# Redesigning a nanobody against bacterial thioredoxin 1

The target is bacterial thioredoxin 1, a member of a family of small proteins that carry out thiol–disulfide exchange.

Target sequence: MAFEPDQTPPTRDELDKTTGTVVVQFGTGWCGYCNRFAPIFERLVKQYPDVQPIWVEDGPGRVLGRTFKVKLWPTLVFLKDGKVVTQLVRPTEAEAAAAFAEITS

Starting nanobody (VHH) sequence: QVQLQESGGGLVQAGGSLRLSCAASGRTDSIVAMGWFRQAPGKEREFVAAIPLSGGITYDADSVKGRFAISRDNAKNTVYLQMNSLKPEDTAVYYCAAYEDGVTLDDPDDILYWGQGTQVTVSS

A model of the two together, with the target as the first chain:
């Protein structure tokens, strides 16, 4: 999956009501950090099939990222049963892998 | 190491148009987007519009949507803000901004490169 500017993201209320494990990645297709992170994220998503990934296009006028105070891309938000467990800003592969392992343990 | 020079401001009657320009110079290979903020007296700087230099998507604030258009010159590090249907509420100092990679574009506290500003005054 990739960032899609025309796709409507979930609302914060919808995320707060989810059950199970979710990871939300904020970014955009023109962001170099996001593009370098993409193969890492894809491998981790495949390794942890119980974690639902959501790509959210972010930028001016896009409100979901503001509710998590996103300022840099990529930012990952890990939720379990609607609660934020951890939030990572421009993580390394090791940091991202640790968060995927944590939320599934 | 990036210098931004705005031009094109001035006095205009409501309903009129202006075109702002911003030229970037210096170590410009690190900038990935350029944009505009504005500041009215006694108010904080607010986002107006931005464009990634790779092209494609543009961003504009709801308050200017349909009236302002940001564009860029592919051959130069220059962006333009075409301002149409101007209102007295658009009166402000307009600041050019240049962005390094991976910032959300709309928070003035995250901008490292600002121009000096150009005054736009819209009379009724």
């Amino acid at each position: 999956m990739a960032f899609e500017p025309d796709q409507t993201p979930p609302t914060r209320d919808e995320l707060d009501k989810t059950t199970g494990t979710v990871v939300v990645q904020f970014g955009t297709g023109w962001c170099g950090y996001c593009n370098r992170f993409a193969p890492i994220f894809e491998r981790l998503v495949k390794q942890y099939p119980d974690v639902q990934p959501i790509w959210v296009e972010d930028g001016p006028g896009r409100v979901l990222g503001r509710t998590f105070k996103v300022k840099l891309w990529p930012t990952l938000v890990f939720l379990k049963d609607g609660k934020v467990v951890t939030q990572l800003v421009r993580p390394t592969e090791a940091e991202a892998a640790a968060a995927f392992a944590e939320i599934t343990s | 190491q990036v210098q931004l020079q705005e031009s094109g401001g001035g006095l205009v009657q409501a309903g009129g148009s202006l075109r702002l320009s911003c030229a970037a110079s210096g170590r410009t290979d690190s900038i990935v987007a350029m944009g505009w903020f504005r500041q009215a007296p006694g108010k904080e700087r607010e986002f107006v519009a931005a464009i990634p230099l790779s092209g494609g998507i543009t961003y504009d604030a709801d308050s200017v949507k349909g009236r302002f258009a940001i564009s860029r010159d592919n051959a130069k590090n220059t962006v333009y803000l075409q301002m149409n249907s101007l209102k007295p509420e658009d009166t402000a100092v307009y600041y050019c901004a240049a962005y390094e990679d991976g910032v959300t574009l709309d928070d003035p506290d995250d901008i490292l490169y600002w121009g000096q500003g150009t005054q736009v005054t819209v009379s009724s």

The site on the target consists largely of loops. It includes W30 through Y33, the stretch around P60, the helical residue R66, V70 through W73, and R90. Residues are numbered sequentially along each chain, without an antibody numbering scheme.

All structures and binding changes described here are computed, and none is confirmed by measurement. Each step alters the working design, the best nanobody so far, and its changes are kept only if the result scores above it.

## Step 1: Y59M

Binder Y59, in CDR2, hydrogen-bonds to target W30 and rests against P60. With methionine here, the nanobody is predicted to bind more weakly. M59 touches the same residues but makes no hydrogen bond, which suggests that the tyrosine hydroxyl contributes.

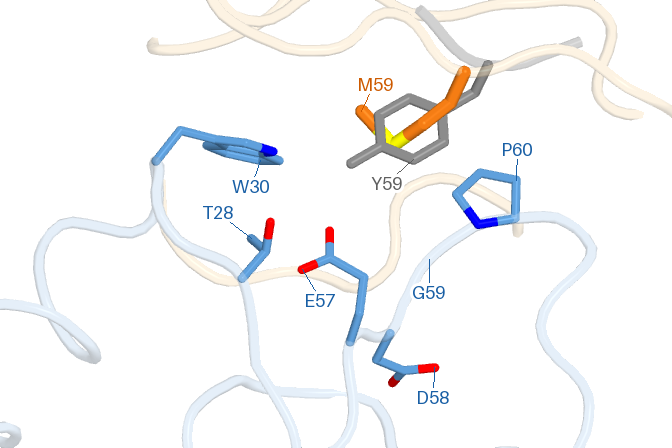
Y59M near target W30 and P60, with the old side chain gray, the new one orange and target residues blue. In every panel, a dashed line is a polar contact in that particular model; a bond that most other predictions lack is treated as absent in the text.

## Step 2: I57V and D106G

Binder I57 in CDR2 touches target P5, while D106 in CDR3 lies against target P60 and forms a salt bridge with R66. The calculation disfavors the pair. V57 only grazes target W30, G106 only grazes P60, and the salt bridge disappears. Either shortened side chain could be responsible.

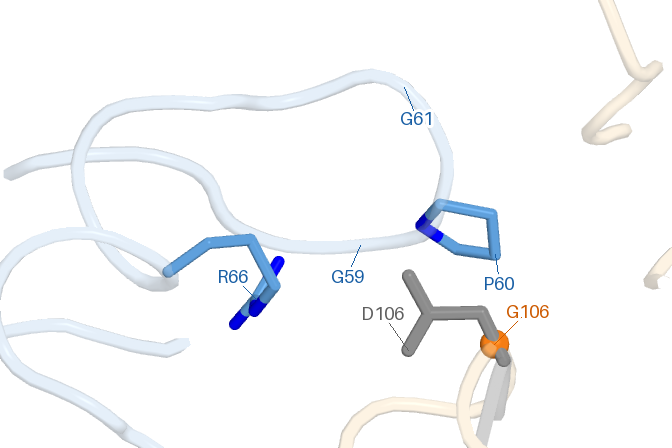
D106G beside target P60 and R66.

## Step 3: D101E and L105F

In CDR3, binder D101 hydrogen-bonds to the backbone of target G32 and Y33, leans on Y33, and bonds to R90 through its own backbone. Binder L105 contacts target W30 and P60. The variant scores far below the working design. E101 keeps only the packing against Y33, and F105 loses W30. Both replacements may be too large, though their effects cannot be separated.

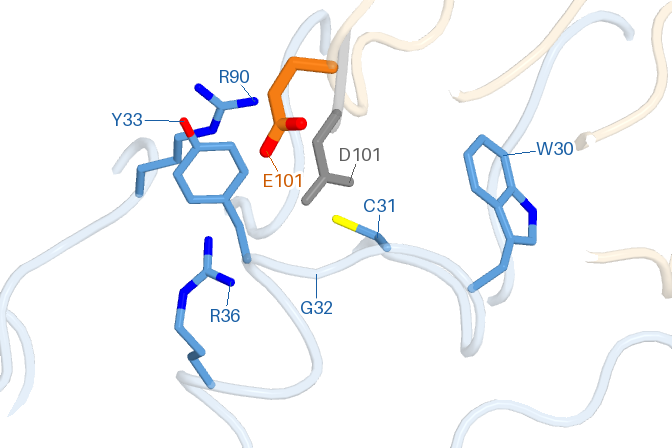
D101E with target G32, Y33 and R90.

## Step 4: L105Y

Binder L105, which lies against target W30 and P60, now changes alone. Tyrosine is expected to reduce affinity greatly. It finds no stable contact, and binder D101 loses its hydrogen bond to target Y33. An aromatic ring probably fits poorly in the space that leucine fills.

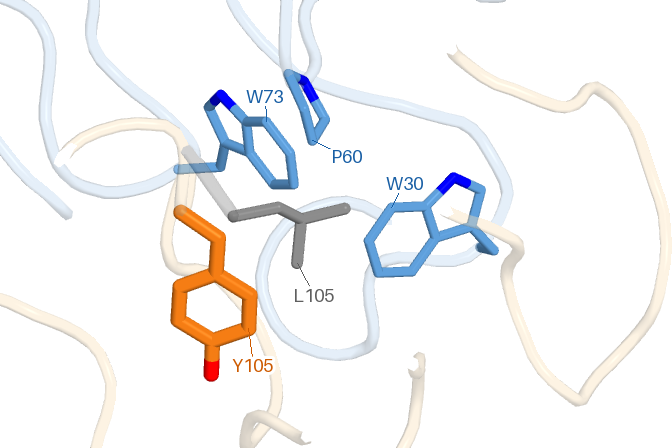
L105Y near target W30, P60 and W73.

## Step 5: Y59L

Leucine replaces binder Y59, the partner of target W30 and P60. This variant is predicted to bind much more weakly. L59 touches only P60. Methionine at least reaches W30, which may explain its milder penalty in step 1.

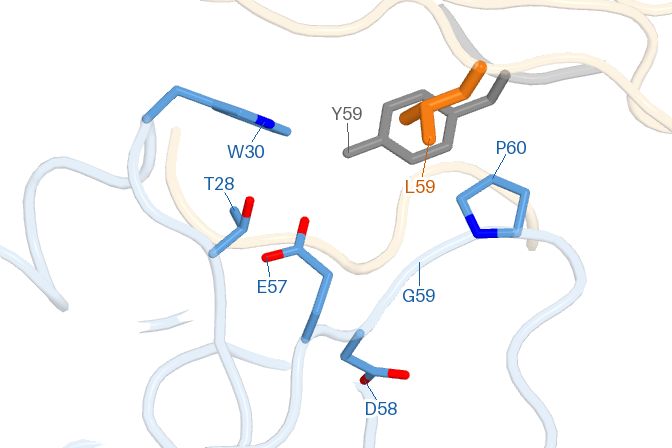
Y59L with target W30, E57 and P60.

## Step 6: S54V and D106I

Binder S54 in CDR2 brushes target W30, and binder D106 contacts target P60 and R66. The combination scores below the working design. V54 remains peripheral. I106 lies against target G59, P60 and R66 but cannot form a salt bridge, and binder T104 loses touch with R66. Nonpolar contact may be a poor substitute for the charge pair, although neither change is tested alone.

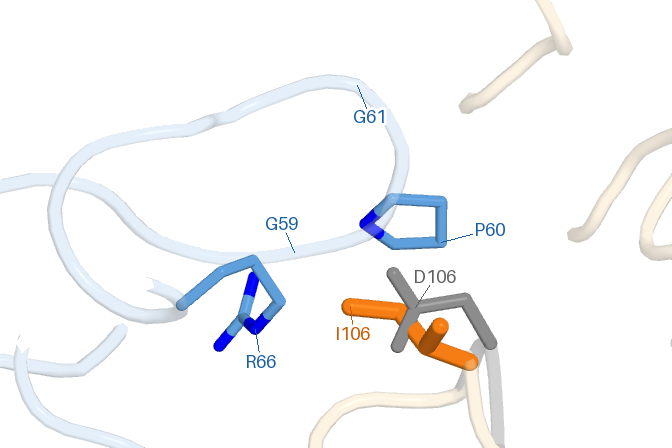
D106I beside target G59, P60 and R66.

## Step 7: T104D

Binder T104 in CDR3 nestles among target R66, V70, K71 and W73, with a main-chain hydrogen bond to K71. The calculation strongly disfavors aspartate. The main-chain bond survives, but the packing is lost and the new carboxylate sits near target D58. Repulsion between like charges probably adds to the cost.

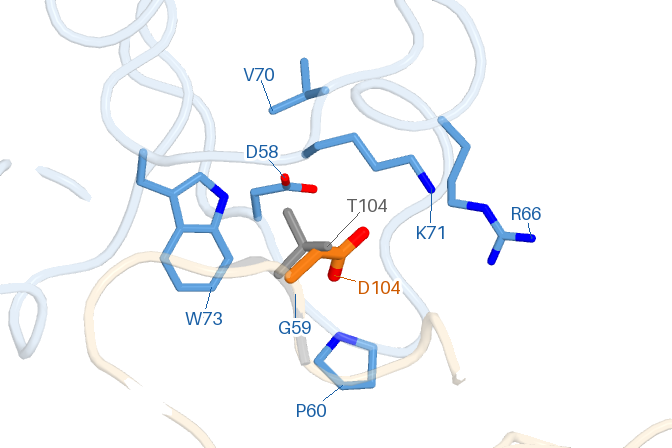
T104D among target D58, R66, K71 and W73.

## Step 8: A33V

Binder A33 in CDR1 makes only glancing contact with target W30. The valine variant is predicted to bind more tightly and becomes the working design. V33 packs against the tryptophan, plausibly burying more of its broad ring. The gain comes even though binder D101 loses its hydrogen bond to target Y33, and D106 its salt bridge to target R66.

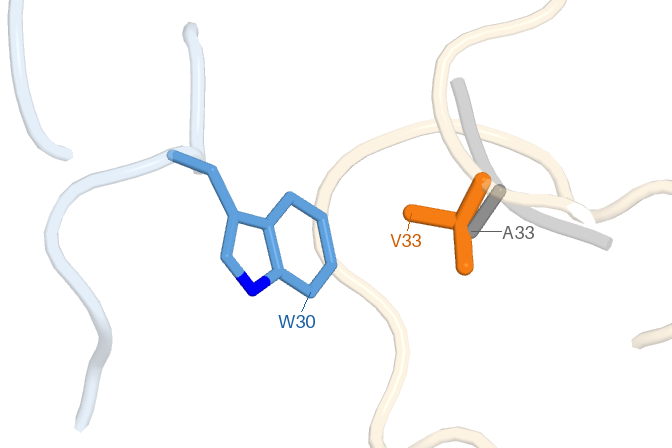
A33V next to target W30.

## Step 9: P52W and D106F

Binder P52 in CDR2 rests on target W30, and D106 on target P60. With aromatic residues in their place, the design scores far below the working design. No reliable bound structure emerges, so contacts cannot explain the result. Crowding by either ring is a possibility.

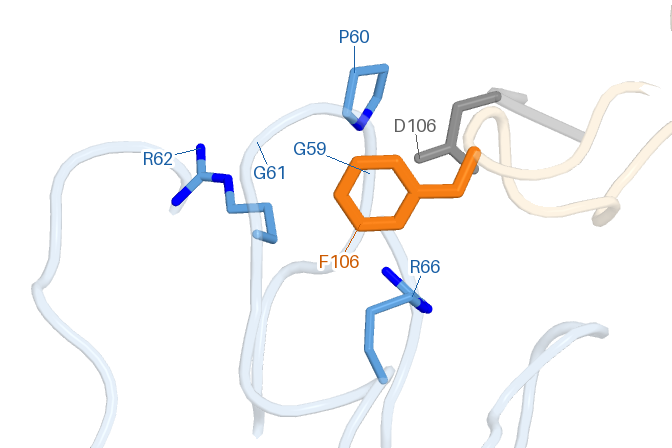
D106F near target P60 and R66.

## Step 10: T104Y

Tyrosine replaces binder T104 amid target R66, V70, K71 and W73. The change is expected to reduce affinity. Y104 loses V70 but adds hydrogen bonds to target D58 and the backbone of G59 and R62, and the salt bridge from binder D106 returns. These contacts do not explain the decline. Strain or the cost of stripping water from polar groups may outweigh them.

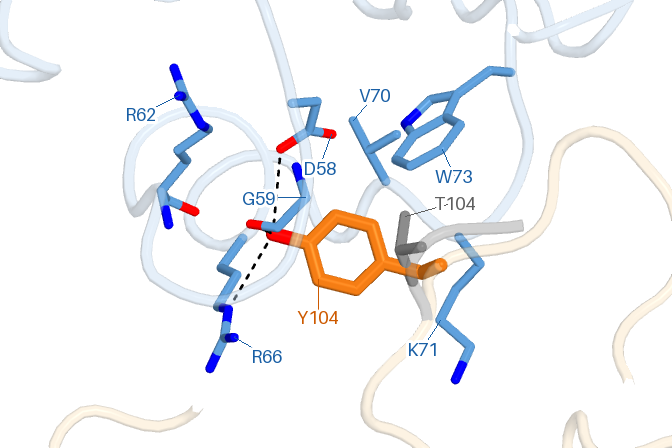
T104Y among target D58, G59, R62 and R66.

## Step 11: D101L

Binder D101 hydrogen-bonds to target G32 and R90 and touches Y33. With leucine, the nanobody is predicted to bind far more weakly, and its placement becomes uncertain. Target G32 lies at the start of a helix, where exposed backbone NH groups typically welcome a carboxylate. Leucine cannot accept such hydrogen bonds, a likely reason for the loss.

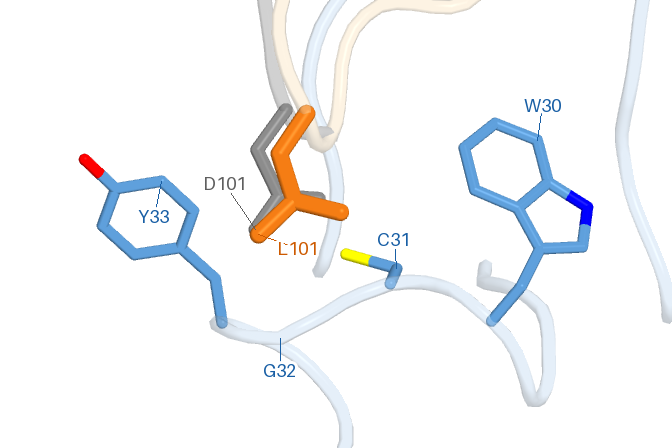
D101L beside target C31, G32 and Y33.

## Step 12: V33F and D101E

Binder V33 contacts target W30, while D101 sits against target G32 and Y33. Enlarging both is strongly disfavored by the calculation, which yields no dependable complex. D101E also appears in step 3, hinting that the acid's length matters, but each time another change accompanies it.

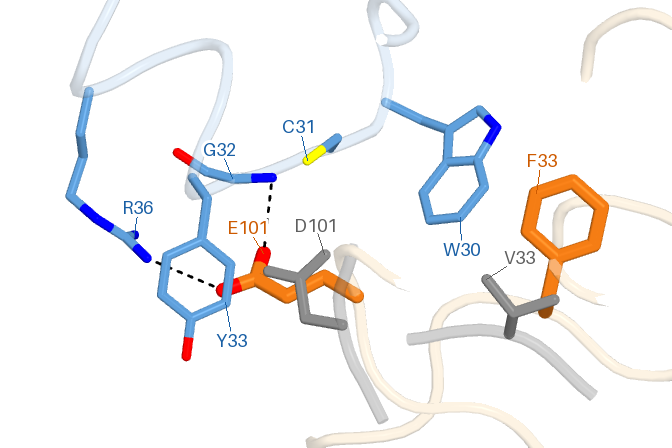
D101E and V33F with target W30, G32 and Y33.

## Step 13: S30R and G55V

Neither binder S30 in CDR1 nor G55 in CDR2 has a lasting contact with the target. The pair is expected to enhance affinity, and both changes are kept. Binder R30 still has no steady partner, but V55 reaches target W30, and binder V103 now touches target L72. Fuller coverage of the tryptophan is a plausible cause, though this step alone cannot assign credit.

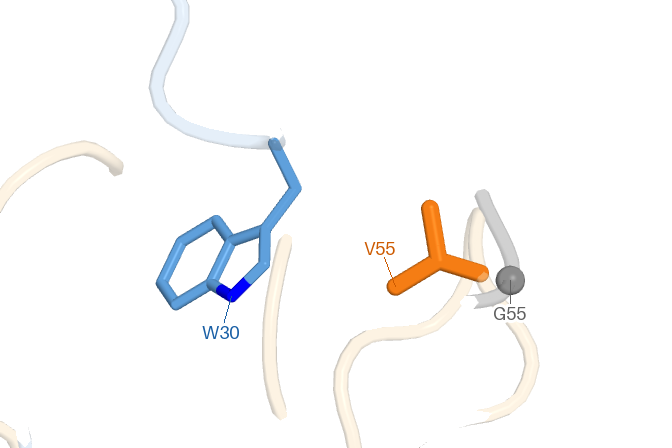
G55V next to target W30.

## Step 14: V33I and Y59I

Binder V33 leans on target W30, while Y59 hydrogen-bonds to it and touches target P60. The double isoleucine variant scores below the working design. I33 maintains contact with W30, whereas I59 keeps only P60. The earlier replacements of Y59 point to the lost tyrosine, without clearing V33I.

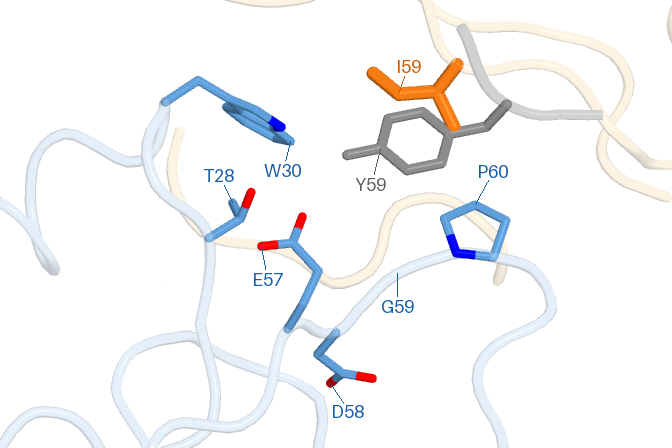
Y59I near target W30 and P60.

## Step 15: I57V and G102N

Binder I57 now just skims target W30. In CDR3, the backbone of G102 hydrogen-bonds to target R90 and the W73 main chain. The variant is predicted to bind much more weakly, with no trustworthy bound arrangement. Such a close backbone approach may leave no room for a side chain at 102, although I57V could contribute.

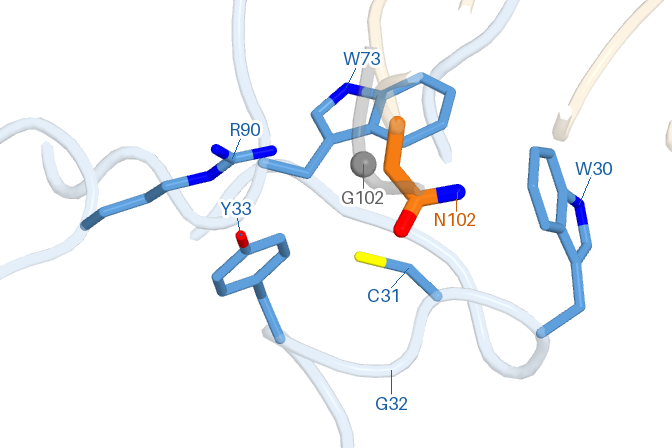
G102N with target W73 and R90.

## Step 16: D110N and I111V

In CDR3, binder D110 forms a salt bridge with target K71, and binder I111 has no persistent target contact. The calculation favors the pair, and both enter the working design. N110 hydrogen-bonds to the K71 backbone, while V111 stays uninvolved. Binder T104 gains a further bond to that backbone and D106 regains its salt bridge to target R66, though D101 loses contact with target C31. A better-seated CDR3 may be the reason, with either change responsible.

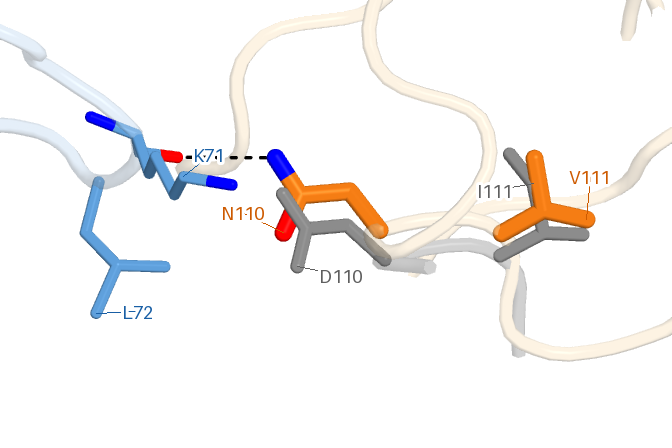
D110N and I111V near target K71 and L72.

## Step 17: V55G and T104S

Binder V55 covers target W30, and T104 fits among target R66, V70, K71 and W73. Trimming both is expected to reduce affinity sharply. G55 loses W30. S104 hydrogen-bonds to R66 and keeps its main-chain bond to K71, but packs only against K71. Lost nonpolar contact in both regions is the likely cost.

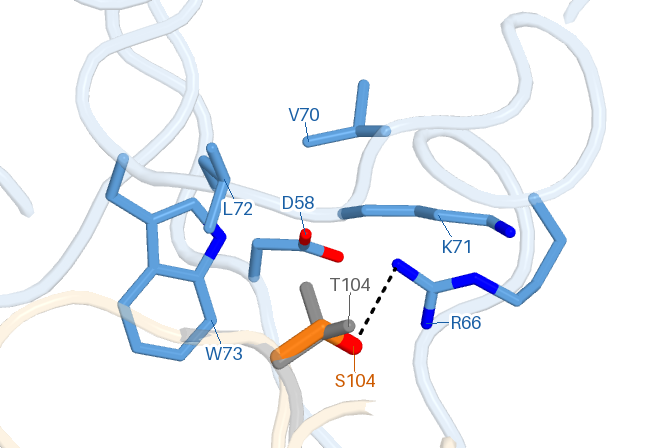
T104S among target R66, V70, K71 and W73.

## Step 18: T104S

Binder T104, in the same surroundings, becomes serine while V55 stays. The variant scores below the working design, though less severely than in step 17. S104 makes the same contacts as in that step, suggesting that threonine's methyl group supplies useful packing. The gap between the two steps also supports a separate contribution from V55.

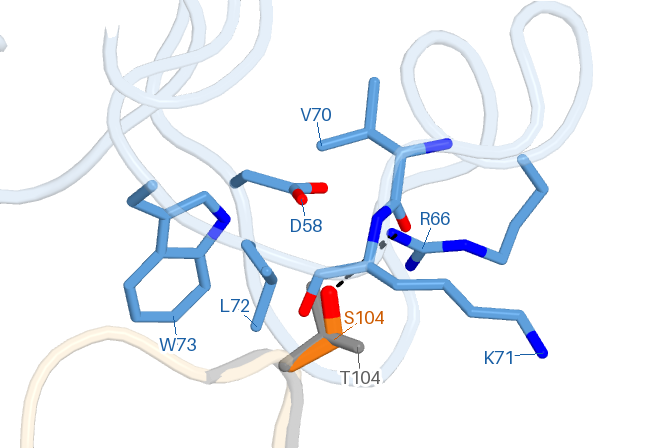
T104S with target R66, K71 and W73.

## Step 19: D109E

Binder D109 in CDR3 lies at the fringe of target K71. Glutamate leaves predicted binding essentially unchanged and is not adopted. The longer acid remains just as marginal, which probably explains the indifference.

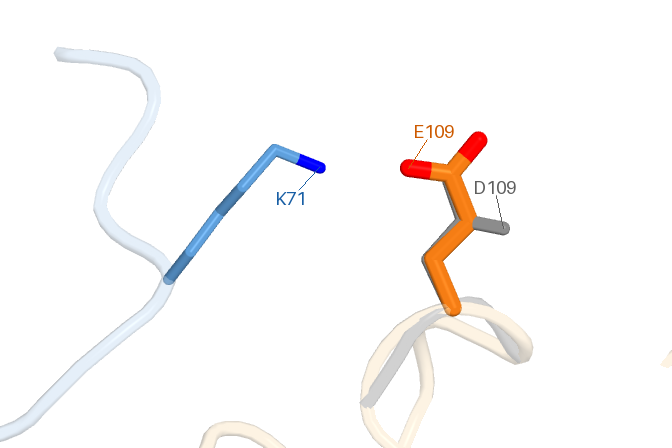
D109E near target K71.

## The final design

The best design comes from step 16 and carries S30R, A33V, G55V, D110N and I111V. It is predicted to bind far more tightly than the starting nanobody, and its interface is modelled with confidence.

Final sequence: QVQLQESGGGLVQAGGSLRLSCAASGRTDRIVVMGWFRQAPGKEREFVAAIPLSVGITYDADSVKGRFAISRDNAKNTVYLQMNSLKPEDTAVYYCAAYEDGVTLDDPDNVLYWGQGTQVTVSS

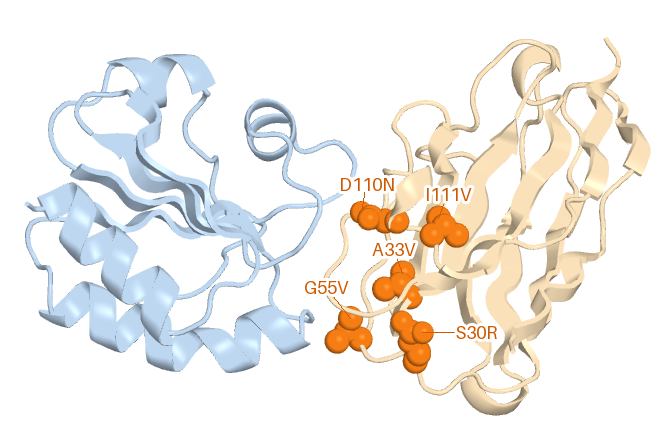
The final complex, with the target pale blue, the binder pale orange and side chains that differ from the start as orange spheres.

## What this target wants from a binder

The predictions favor compact nonpolar side chains around target W30. Binder V32, V33, P52, V55, I57 and L105 all touch it, and valine is preferred over the smaller starting residues at 33 and 55. Binder Y59 adds a hydrogen bond to W30 and joins framework F47, L105 and D106 against target P60. Every variant lacking this tyrosine scores lower.

In CDR3, the predictions favor a close fit to the target's backbone: aspartate at 101 facing target G32, glycine at 102 beside target W73 and R90, and threonine at 104 against target K71. Binder D106 and D107 supply negative charges for target R66 and K71. At 110, a neutral amide that bonds to the K71 backbone is favored, at least alongside I111V.

The calculations argue against an acid at binder 104 near target D58, against enlarging or trimming that threonine, and against leucine at 101. Designs with aromatic residues at binder 33, 52, 105 or 106 also score much lower, although only L105Y isolates that effect. Overall, the predictions reward modest additions around target W30 that leave the CDR3 backbone contacts in place.